# Mutations in a minibinder against an alkyl hydroperoxide reductase subunit C domain protein

The target was a bacterial alkyl hydroperoxide reductase subunit C/thiol specific antioxidant domain-containing protein.

Target sequence: MKLPVPQTPSAKSYLGLTGEGSFAISQIKAQVVIIEIFNMYCSNCQREAPKVNELYRAVDKDPNLKGKIKIIGIGAGNTPLEAEVFRKNYQVPFPLFPDEDYAIHKAIGEVRTPFFICAKRNADGSLNVFHTNKGGFQAPAQFLKQIVTLSGL

Starting binder sequence: MSRRERRRVQAEIIAEFRRRFPELWGELPAQSIRLIEEVILELLERGYSAESILRKLERILRFVRR

In silico complex, binder last:
């Protein structure tokens, strides 16, 4: 699964990327990657955005988790422009990526949005899914605790 | 195209979308309407035609309705 390398230096640095062009999600420098599949016009995704931002802040403020858990969003059917409009309007502090042709959305089973995929880095360097969440989560702190427990962080 | 002209064309696009797809428009929350308004202006700045914008909106709003 390939995504465009962010043009923003801060997003590139957050993900630990050094190259140009595209990257595989496995190249993200993290022990756990949380992926939100969203769409900017989905009302549930709009309501979820403040909670996902709170999840990000909870990770960022925890010295035991900061840098170990990283969050991205993938906008099913959204253009790069739409991803940026959503990011600005909801003040999203993590990178958002387009999926303009629905290629990623189709590859993961055409899930309803929002949908969360949580993957863990194994000792051999591979990234394996250990948890998914259909729809929004209730409390960011509880969701984070669940991810930490299931991942063994 | 000037900023005033883009806003006028934006309003025309929204009016036409509401006429063609009242069922898609009628279910939109205020937040989605504001996002749509912003996206239309950005697409017009990039030279997209009104018809291409209408088709893009129809496609994606049908996706989220499913």
């Amino acid at each position: 699964m390939k995504l465009p390398v962010p043009q923003t230096p801060s997003a590139k640095s957050y993900l630990g990327l050094t190259g140009e062009g595209s990257f595989a999600i496995s190249q993200i420098k993290a022990q756990v990657v949380i992926i939100e599949i969203f769409n900017m016009y989905c009302s549930n995704c709009q309501r979820e955005a403040p909670k996902v931002n709170e999840l990000y802040r909870a990770v960022d403020k925890d010295p035991n988790l900061k840098g170990k858990i990283k969050i991205i969003g993938i906008g099913a059917g959204n253009t790069p422009l739409e991803a940026e409009v959503f990011r600005k309007n909801y003040q999203v502090p993590f990178p958002l990526f387009p999926d303009e042709d629905y290629a990623i959305h189709k590859a993961i089973g055409e899930v309803r949005t929002p949908f969360f995929i949580c993957a863990k880095r194994n000792a051999d360097g591979s990234l394996n899914v250990f948890h998914t969440n259909k729809g929004g989560f209730q409390a960011p702190a509880q969701f984070l605790k669940q991810i930490v427990t299931l991942s063994g962080l | 195209m000037s900023r005033r002209e883009r806003r006028r064309v934006q309003a025309e696009i929204i009016a036409e979308f509401r006429r063609r797809f009242p069922e898609l428009w009628g279910e939109l929350p205020a937040q989605s309407i504001r996002l749509i308004e912003e996206v239309i202006l950005e697409l017009l700045e990039r030279g997209y035609s009104a018809e291409s914008i209408l088709r893009k909106l129809e496609r994606i709003l049908r996706f989220v309705r499913r």

All structures were computed, so every effect on binding is a prediction rather than a measurement.

## Serine 32 to alanine and phenylalanine 63 to isoleucine

Mutating serine 32 to alanine and phenylalanine 63 to isoleucine was predicted to weaken binding greatly. In the starting binder, Ser32 hydrogen-bonded to the target's Gln46 and Tyr41 backbone, while Phe63 lay against target Asn39, Ala76, Tyr102 and His105. The variant could not be placed reliably on the target, leaving its contacts unknown. The starting design remained the baseline.

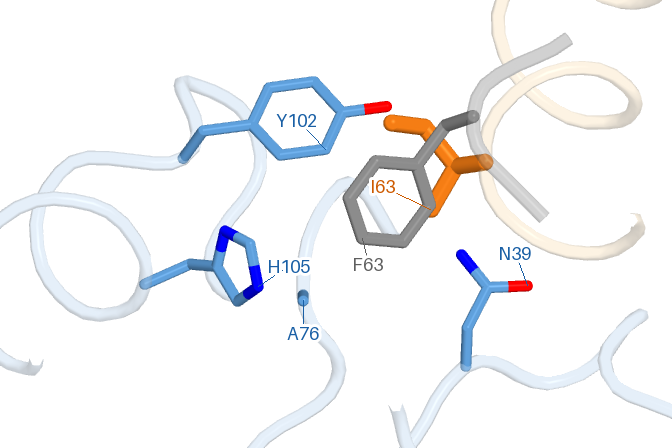
Phenylalanine 63 (gray) to isoleucine (orange), with the variant overlaid on the earlier pose and target Asn39, Ala76, Tyr102 and His105 in blue. Each close-up shows one of several predicted models, with close polar atoms joined by dashes; a bond that most other predictions lack is treated as absent in the text.

## Glutamate 27 to histidine and isoleucine 60 to serine

Predicted binding was stronger with glutamate 27 to histidine and isoleucine 60 to serine. Binder position 27 made no lasting target contact in either form. In helix 4, Ile60 had touched target Asn39, Tyr41, Gly77 and Asn78, whereas serine packed only against Tyr41. A small polar residue may suit this largely polar patch, but neither mutation was tested alone. Both were carried into the new baseline.

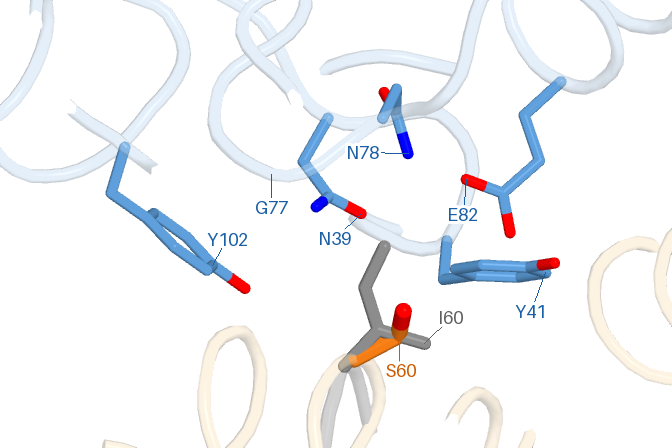
Isoleucine 60 to serine, near target Asn39, Tyr41, Gly77 and Asn78.

## Serine 32 to asparagine and phenylalanine 63 to tyrosine

Serine 32 to asparagine with phenylalanine 63 to tyrosine gave a large predicted loss. Binder Asn32 kept serine's hydrogen-bond partners and added packing against target Tyr41. Binder Tyr63 gained a hydrogen bond to target His105 but lost contact with Ala76 and Thr113. The added interactions apparently did not compensate for a poorer fit, and the pair was dropped.

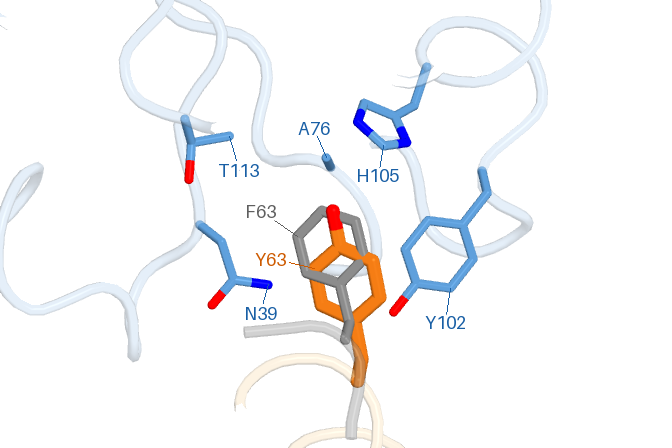
Phenylalanine 63 to tyrosine, with target Asn39, Ala76, Tyr102, His105 and Thr113.

## Glutamine 31 to glutamate and lysine 56 to glutamine

Glutamine 31 to glutamate and lysine 56 to glutamine left predicted binding essentially unchanged. Binder Glu31 stayed against target Gln46 and added a hydrogen bond to Tyr90. Binder Gln56 touched target Thr79, giving up lysine's salt bridge to Glu82 and hydrogen bond to the Gly77 backbone. New hydrogen bonds elsewhere, to target Asn89, Tyr102 and Glu82, may have balanced the exchange. The baseline was retained.

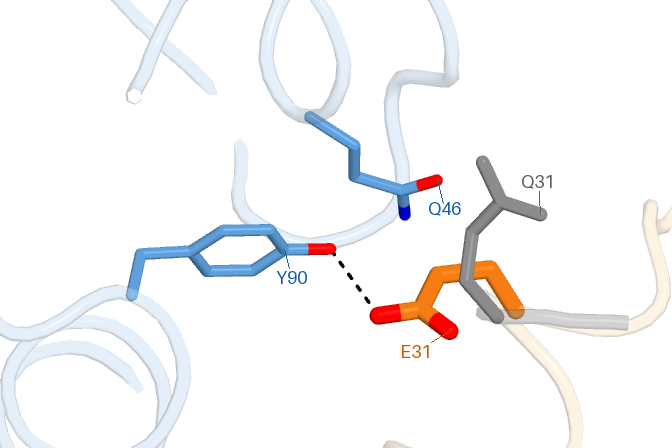
Glutamine 31 to glutamate, beside target Gln46 and Tyr90.

## Glutamine 31 to threonine and leucine 61 to asparagine

The variant combining glutamine 31 to threonine and leucine 61 to asparagine was expected to be a much weaker binder and was discarded. Binder Gln31 had rested on target Gln46, and binder Leu61 on target Tyr41, but neither replacement held a contact. The pose moved, and binder Glu38 left target Val85 and Asn89. Losing a hydrophobic partner for the tyrosine ring plausibly contributed, although the mutations were not separated.

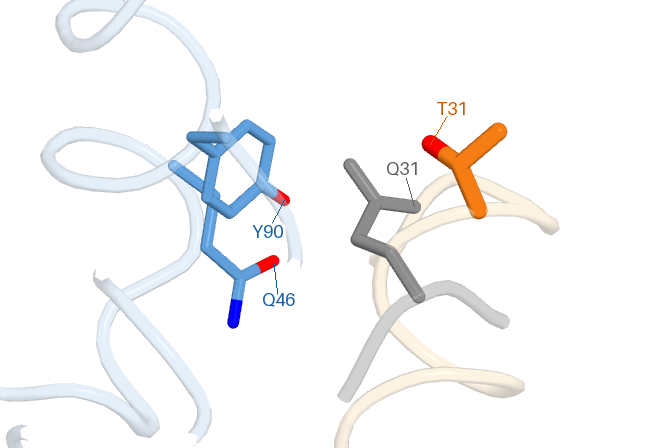
Glutamine 31 to threonine, beside target Gln46 and Tyr90.

## Glutamate 38 to histidine and arginine 66 to leucine

Predicted binding was sharply reduced by glutamate 38 to histidine with arginine 66 to leucine. Binder His38 still touched target Val85 but lacked glutamate's hydrogen bond to Asn89. At the binder's C-terminus, Arg66 had only grazed target Arg112, while Leu66 hydrogen-bonded to it through the binder backbone. The missing Asn89 bond offered one possible explanation, though either mutation could have been responsible. Neither was kept.

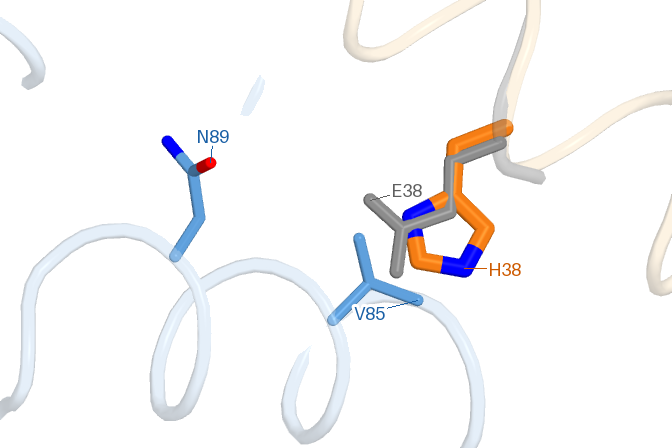
Glutamate 38 to histidine, with target Val85 and Asn89.

## Glutamate 38 to glutamine

With glutamate 38 to glutamine, predicted binding was about the same. The neutral amide in helix 3 preserved the packing against target Val85 and the hydrogen bond to Asn89. This suggested that reach and hydrogen bonding mattered more here than negative charge. Glu38 stayed in the baseline.

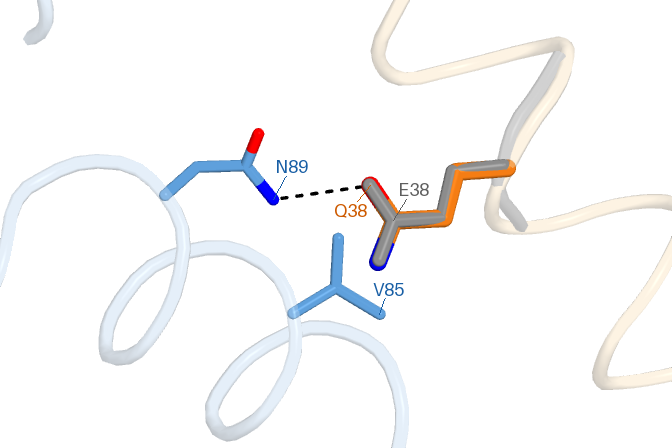
Glutamate 38 to glutamine, with target Val85 and Asn89.

## Phenylalanine 63 to isoleucine

On its own, phenylalanine 63 to isoleucine produced a large predicted loss and was rejected. From the binder's terminal loop, the ring had reached target Asn39, Ala76, Tyr102, His105 and Thr113, while the shorter, branched isoleucine met only Tyr102. This mutation may therefore have contributed to the first variant's loss, although the baseline differed then.

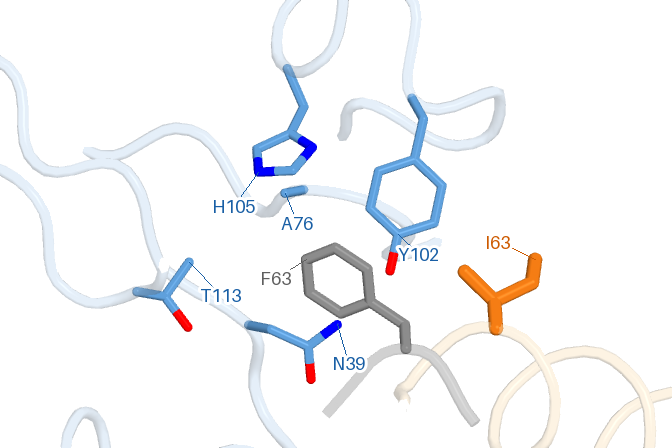
Phenylalanine 63 to isoleucine, with target Asn39, Ala76, Tyr102, His105 and Thr113.

## Valine 39 to tryptophan

Valine 39 to tryptophan was predicted to weaken binding. In helix 3, tryptophan kept valine's contacts with target Met40, Glu82 and Val85 and extended to Leu81. Binder Leu57 also met target Tyr41, while binder Phe63 left target Ala76. The bulky indole may have strained a site that valine already filled adequately, and valine was retained.

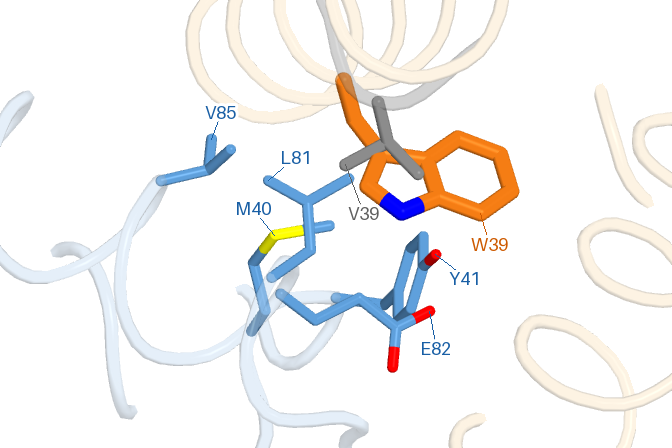
Valine 39 to tryptophan, among target Met40, Tyr41, Leu81, Glu82 and Val85.

## Phenylalanine 63 to asparagine

Predicted binding was roughly unchanged by phenylalanine 63 to asparagine, so the baseline stood. Like isoleucine, asparagine touched only target Tyr102. Binder Ser60 gained a hydrogen bond to target Glu82, and binder Val64 lost contact with target Cys42. The ring's broad packing thus appeared dispensable, and its loss alone could not explain the isoleucine result.

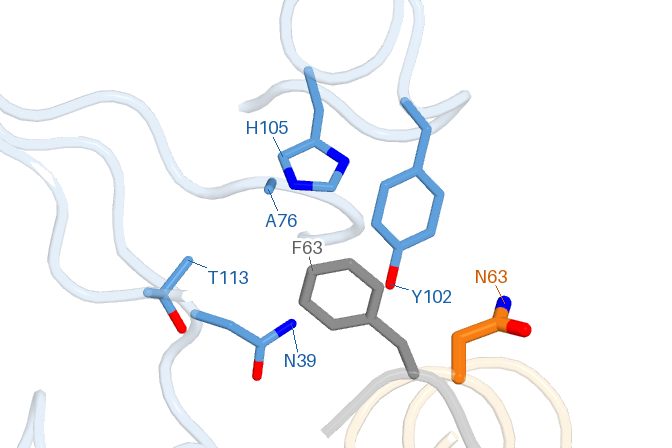
Phenylalanine 63 to asparagine, with target Asn39, Ala76, Tyr102, His105 and Thr113.

## Phenylalanine 63 to tyrosine

Phenylalanine 63 to tyrosine alone made predicted binding weaker and was not adopted. Tyrosine lay against target Tyr102 and His105 and hydrogen-bonded to the latter, but no longer met Asn39, Ala76 or Thr113. Accommodating the hydroxyl may have displaced the ring unfavorably. The loss was smaller than when paired with serine 32 to asparagine, suggesting that binder Asn32 had carried its own cost.

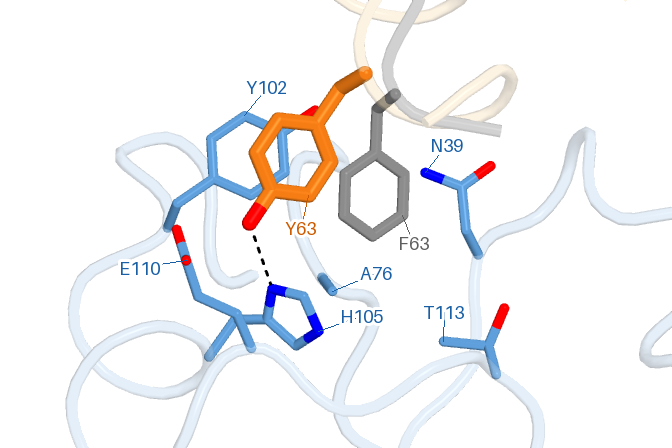
Phenylalanine 63 to tyrosine, with target Asn39, Ala76, Tyr102, His105, Glu110 and Thr113.

## Serine 32 to lysine

A predicted loss followed the mutation of serine 32 to lysine. This helix 3 residue still hydrogen-bonded to the target's Tyr41 backbone, but exchanged target Gln46 for Ser43 as a partner. A short hydroxyl side chain may fit this polar site better than a long, flexible, charged one. The baseline kept serine.

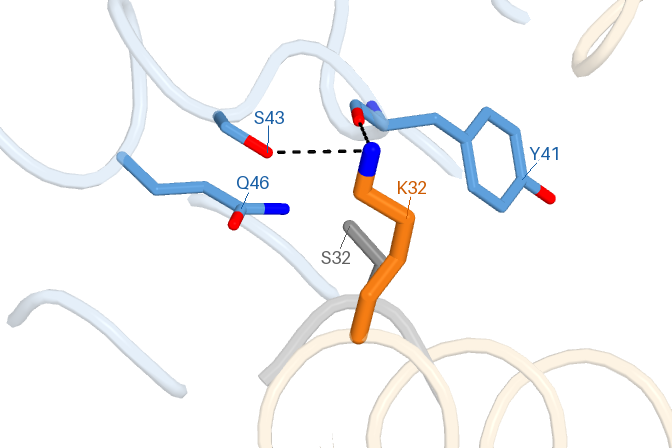
Serine 32 to lysine, near target Tyr41, Ser43 and Gln46.

## Isoleucine 36 to methionine

Isoleucine 36 to methionine gave a large predicted gain. In helix 3, isoleucine had packed against target Tyr41, yet methionine only brushed it, so direct contact did not explain the result. Elsewhere, binder Ser32 settled against Tyr41, binder Lys56 formed a salt bridge with target Glu100, and the binder's Arg59 backbone hydrogen-bonded to target Tyr102. Binder Phe63 left target Asn39 and Ala76. The flexible, unbranched methionine may have let the surrounding helices seat better. This variant became the baseline.

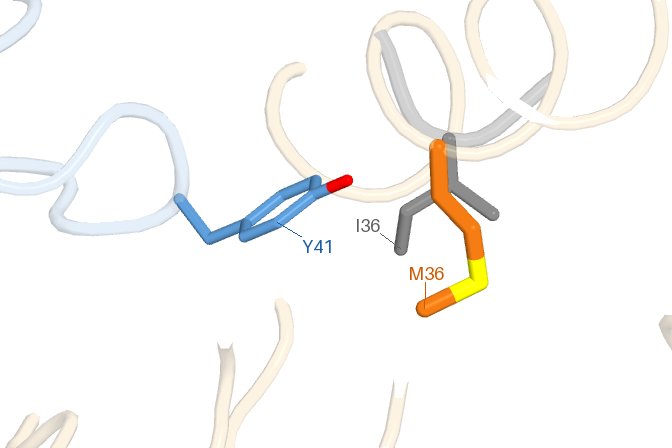
Isoleucine 36 to methionine, beside target Tyr41.

## Serine 32 to leucine and glutamate 42 to tryptophan

Predicted binding was much weaker after serine 32 to leucine and glutamate 42 to tryptophan. Binder Leu32 touched target Tyr41 but lost the hydrogen bonds to its backbone and to Gln46. Binder Trp42 rested on target Leu81, as glutamate had. Packing against target Gln46 and the hydrogen bond to Asn89 also disappeared. Lost polar anchoring was a plausible cause, but a cost from tryptophan could not be excluded. Both mutations were dropped.

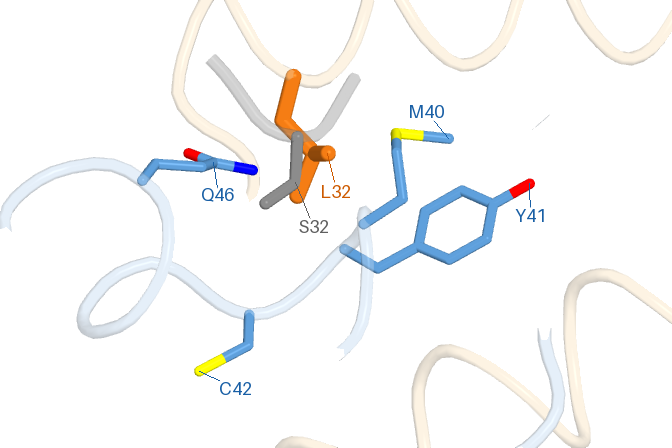
Serine 32 to leucine, near target Met40, Tyr41, Cys42 and Gln46.

## Methionine 36 to tryptophan

Methionine 36 to tryptophan was predicted to weaken binding greatly. Tryptophan packed against target Tyr41 and hydrogen-bonded to its backbone, but the binder shifted. Its Ser32 lost those same interactions, and its Gln31 left target Gln46. The large ring seemed to engage Tyr41 at its neighbors' expense, and methionine was retained.

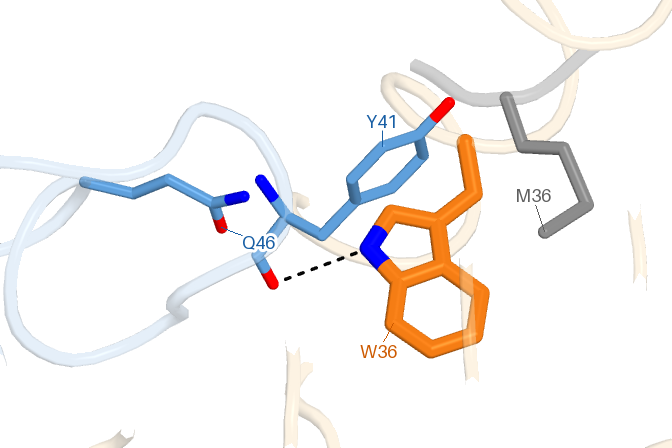
Methionine 36 to tryptophan, with target Tyr41 and Gln46.

## Leucine 35 to valine

With leucine 35 to valine, the variant was expected to be a far weaker binder and was set aside. From helix 3, leucine had spanned target Met40, Tyr41, Gln46 and Asn89, whereas valine reached only Met40. The pose changed, separating binder Gln31 from target Gln46 and Tyr90 and breaking the bond from binder Ser32 to the target's Tyr41 backbone. Valine was probably too short to support this region.

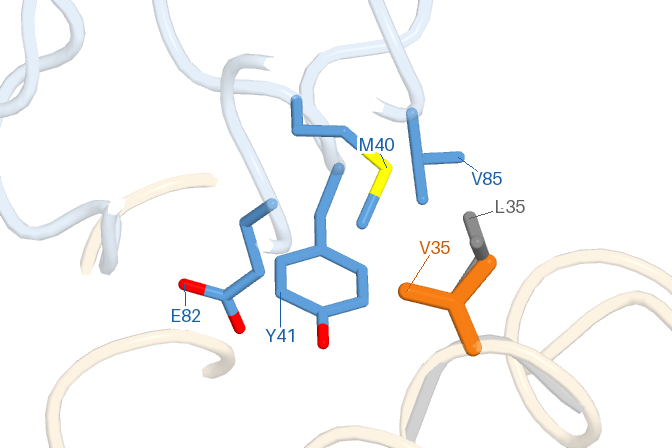
Leucine 35 to valine, with the earlier binder overlaid on the new pose near target Met40, Tyr41, Glu82 and Val85.

## The final design and what the target wants

The best design combined glutamate 27 to histidine, isoleucine 36 to methionine and isoleucine 60 to serine. Its predicted binding was much stronger than the starting design's, and its interface was modeled with confidence.

Final binder sequence: MSRRERRRVQAEIIAEFRRRFPELWGHLPAQSIRLMEEVILELLERGYSAESILRKLERSLRFVRR

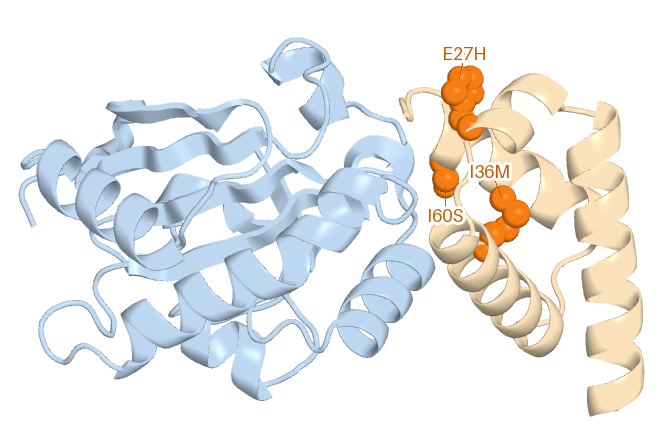
The final complex, with the target pale blue, the binder pale orange and side chains that differ from the start as orange spheres.

Binder helices 3 and 4 carried most of the interface, meeting around target Tyr41. In helix 3, the predictions favored a small hydrogen-bonding serine at 32, leucine's hydrophobic reach at 35, flexible methionine at 36 and compact valine at 39. Position 38 accepted glutamate or glutamine, each able to hydrogen-bond to target Asn89.

In helix 4, the predictions favored polar Ser60, which in the final model hydrogen-bonded to target Asn39, Gly77, Glu82 and Tyr102, and hydrophobic Leu61 against target Tyr41. Both preferences rested on paired mutations. Binder Lys56 and Arg59 engaged target Glu100, and the binder's loop position 63 tolerated phenylalanine or asparagine.

The predictions argued against tryptophan at binder positions 36 and 39, valine at 35, lysine at 32, and isoleucine or tyrosine at 63. Overall, they favored preserving the fit around target Tyr41, Gln46 and Asn89 over enlarging a side chain to add contacts.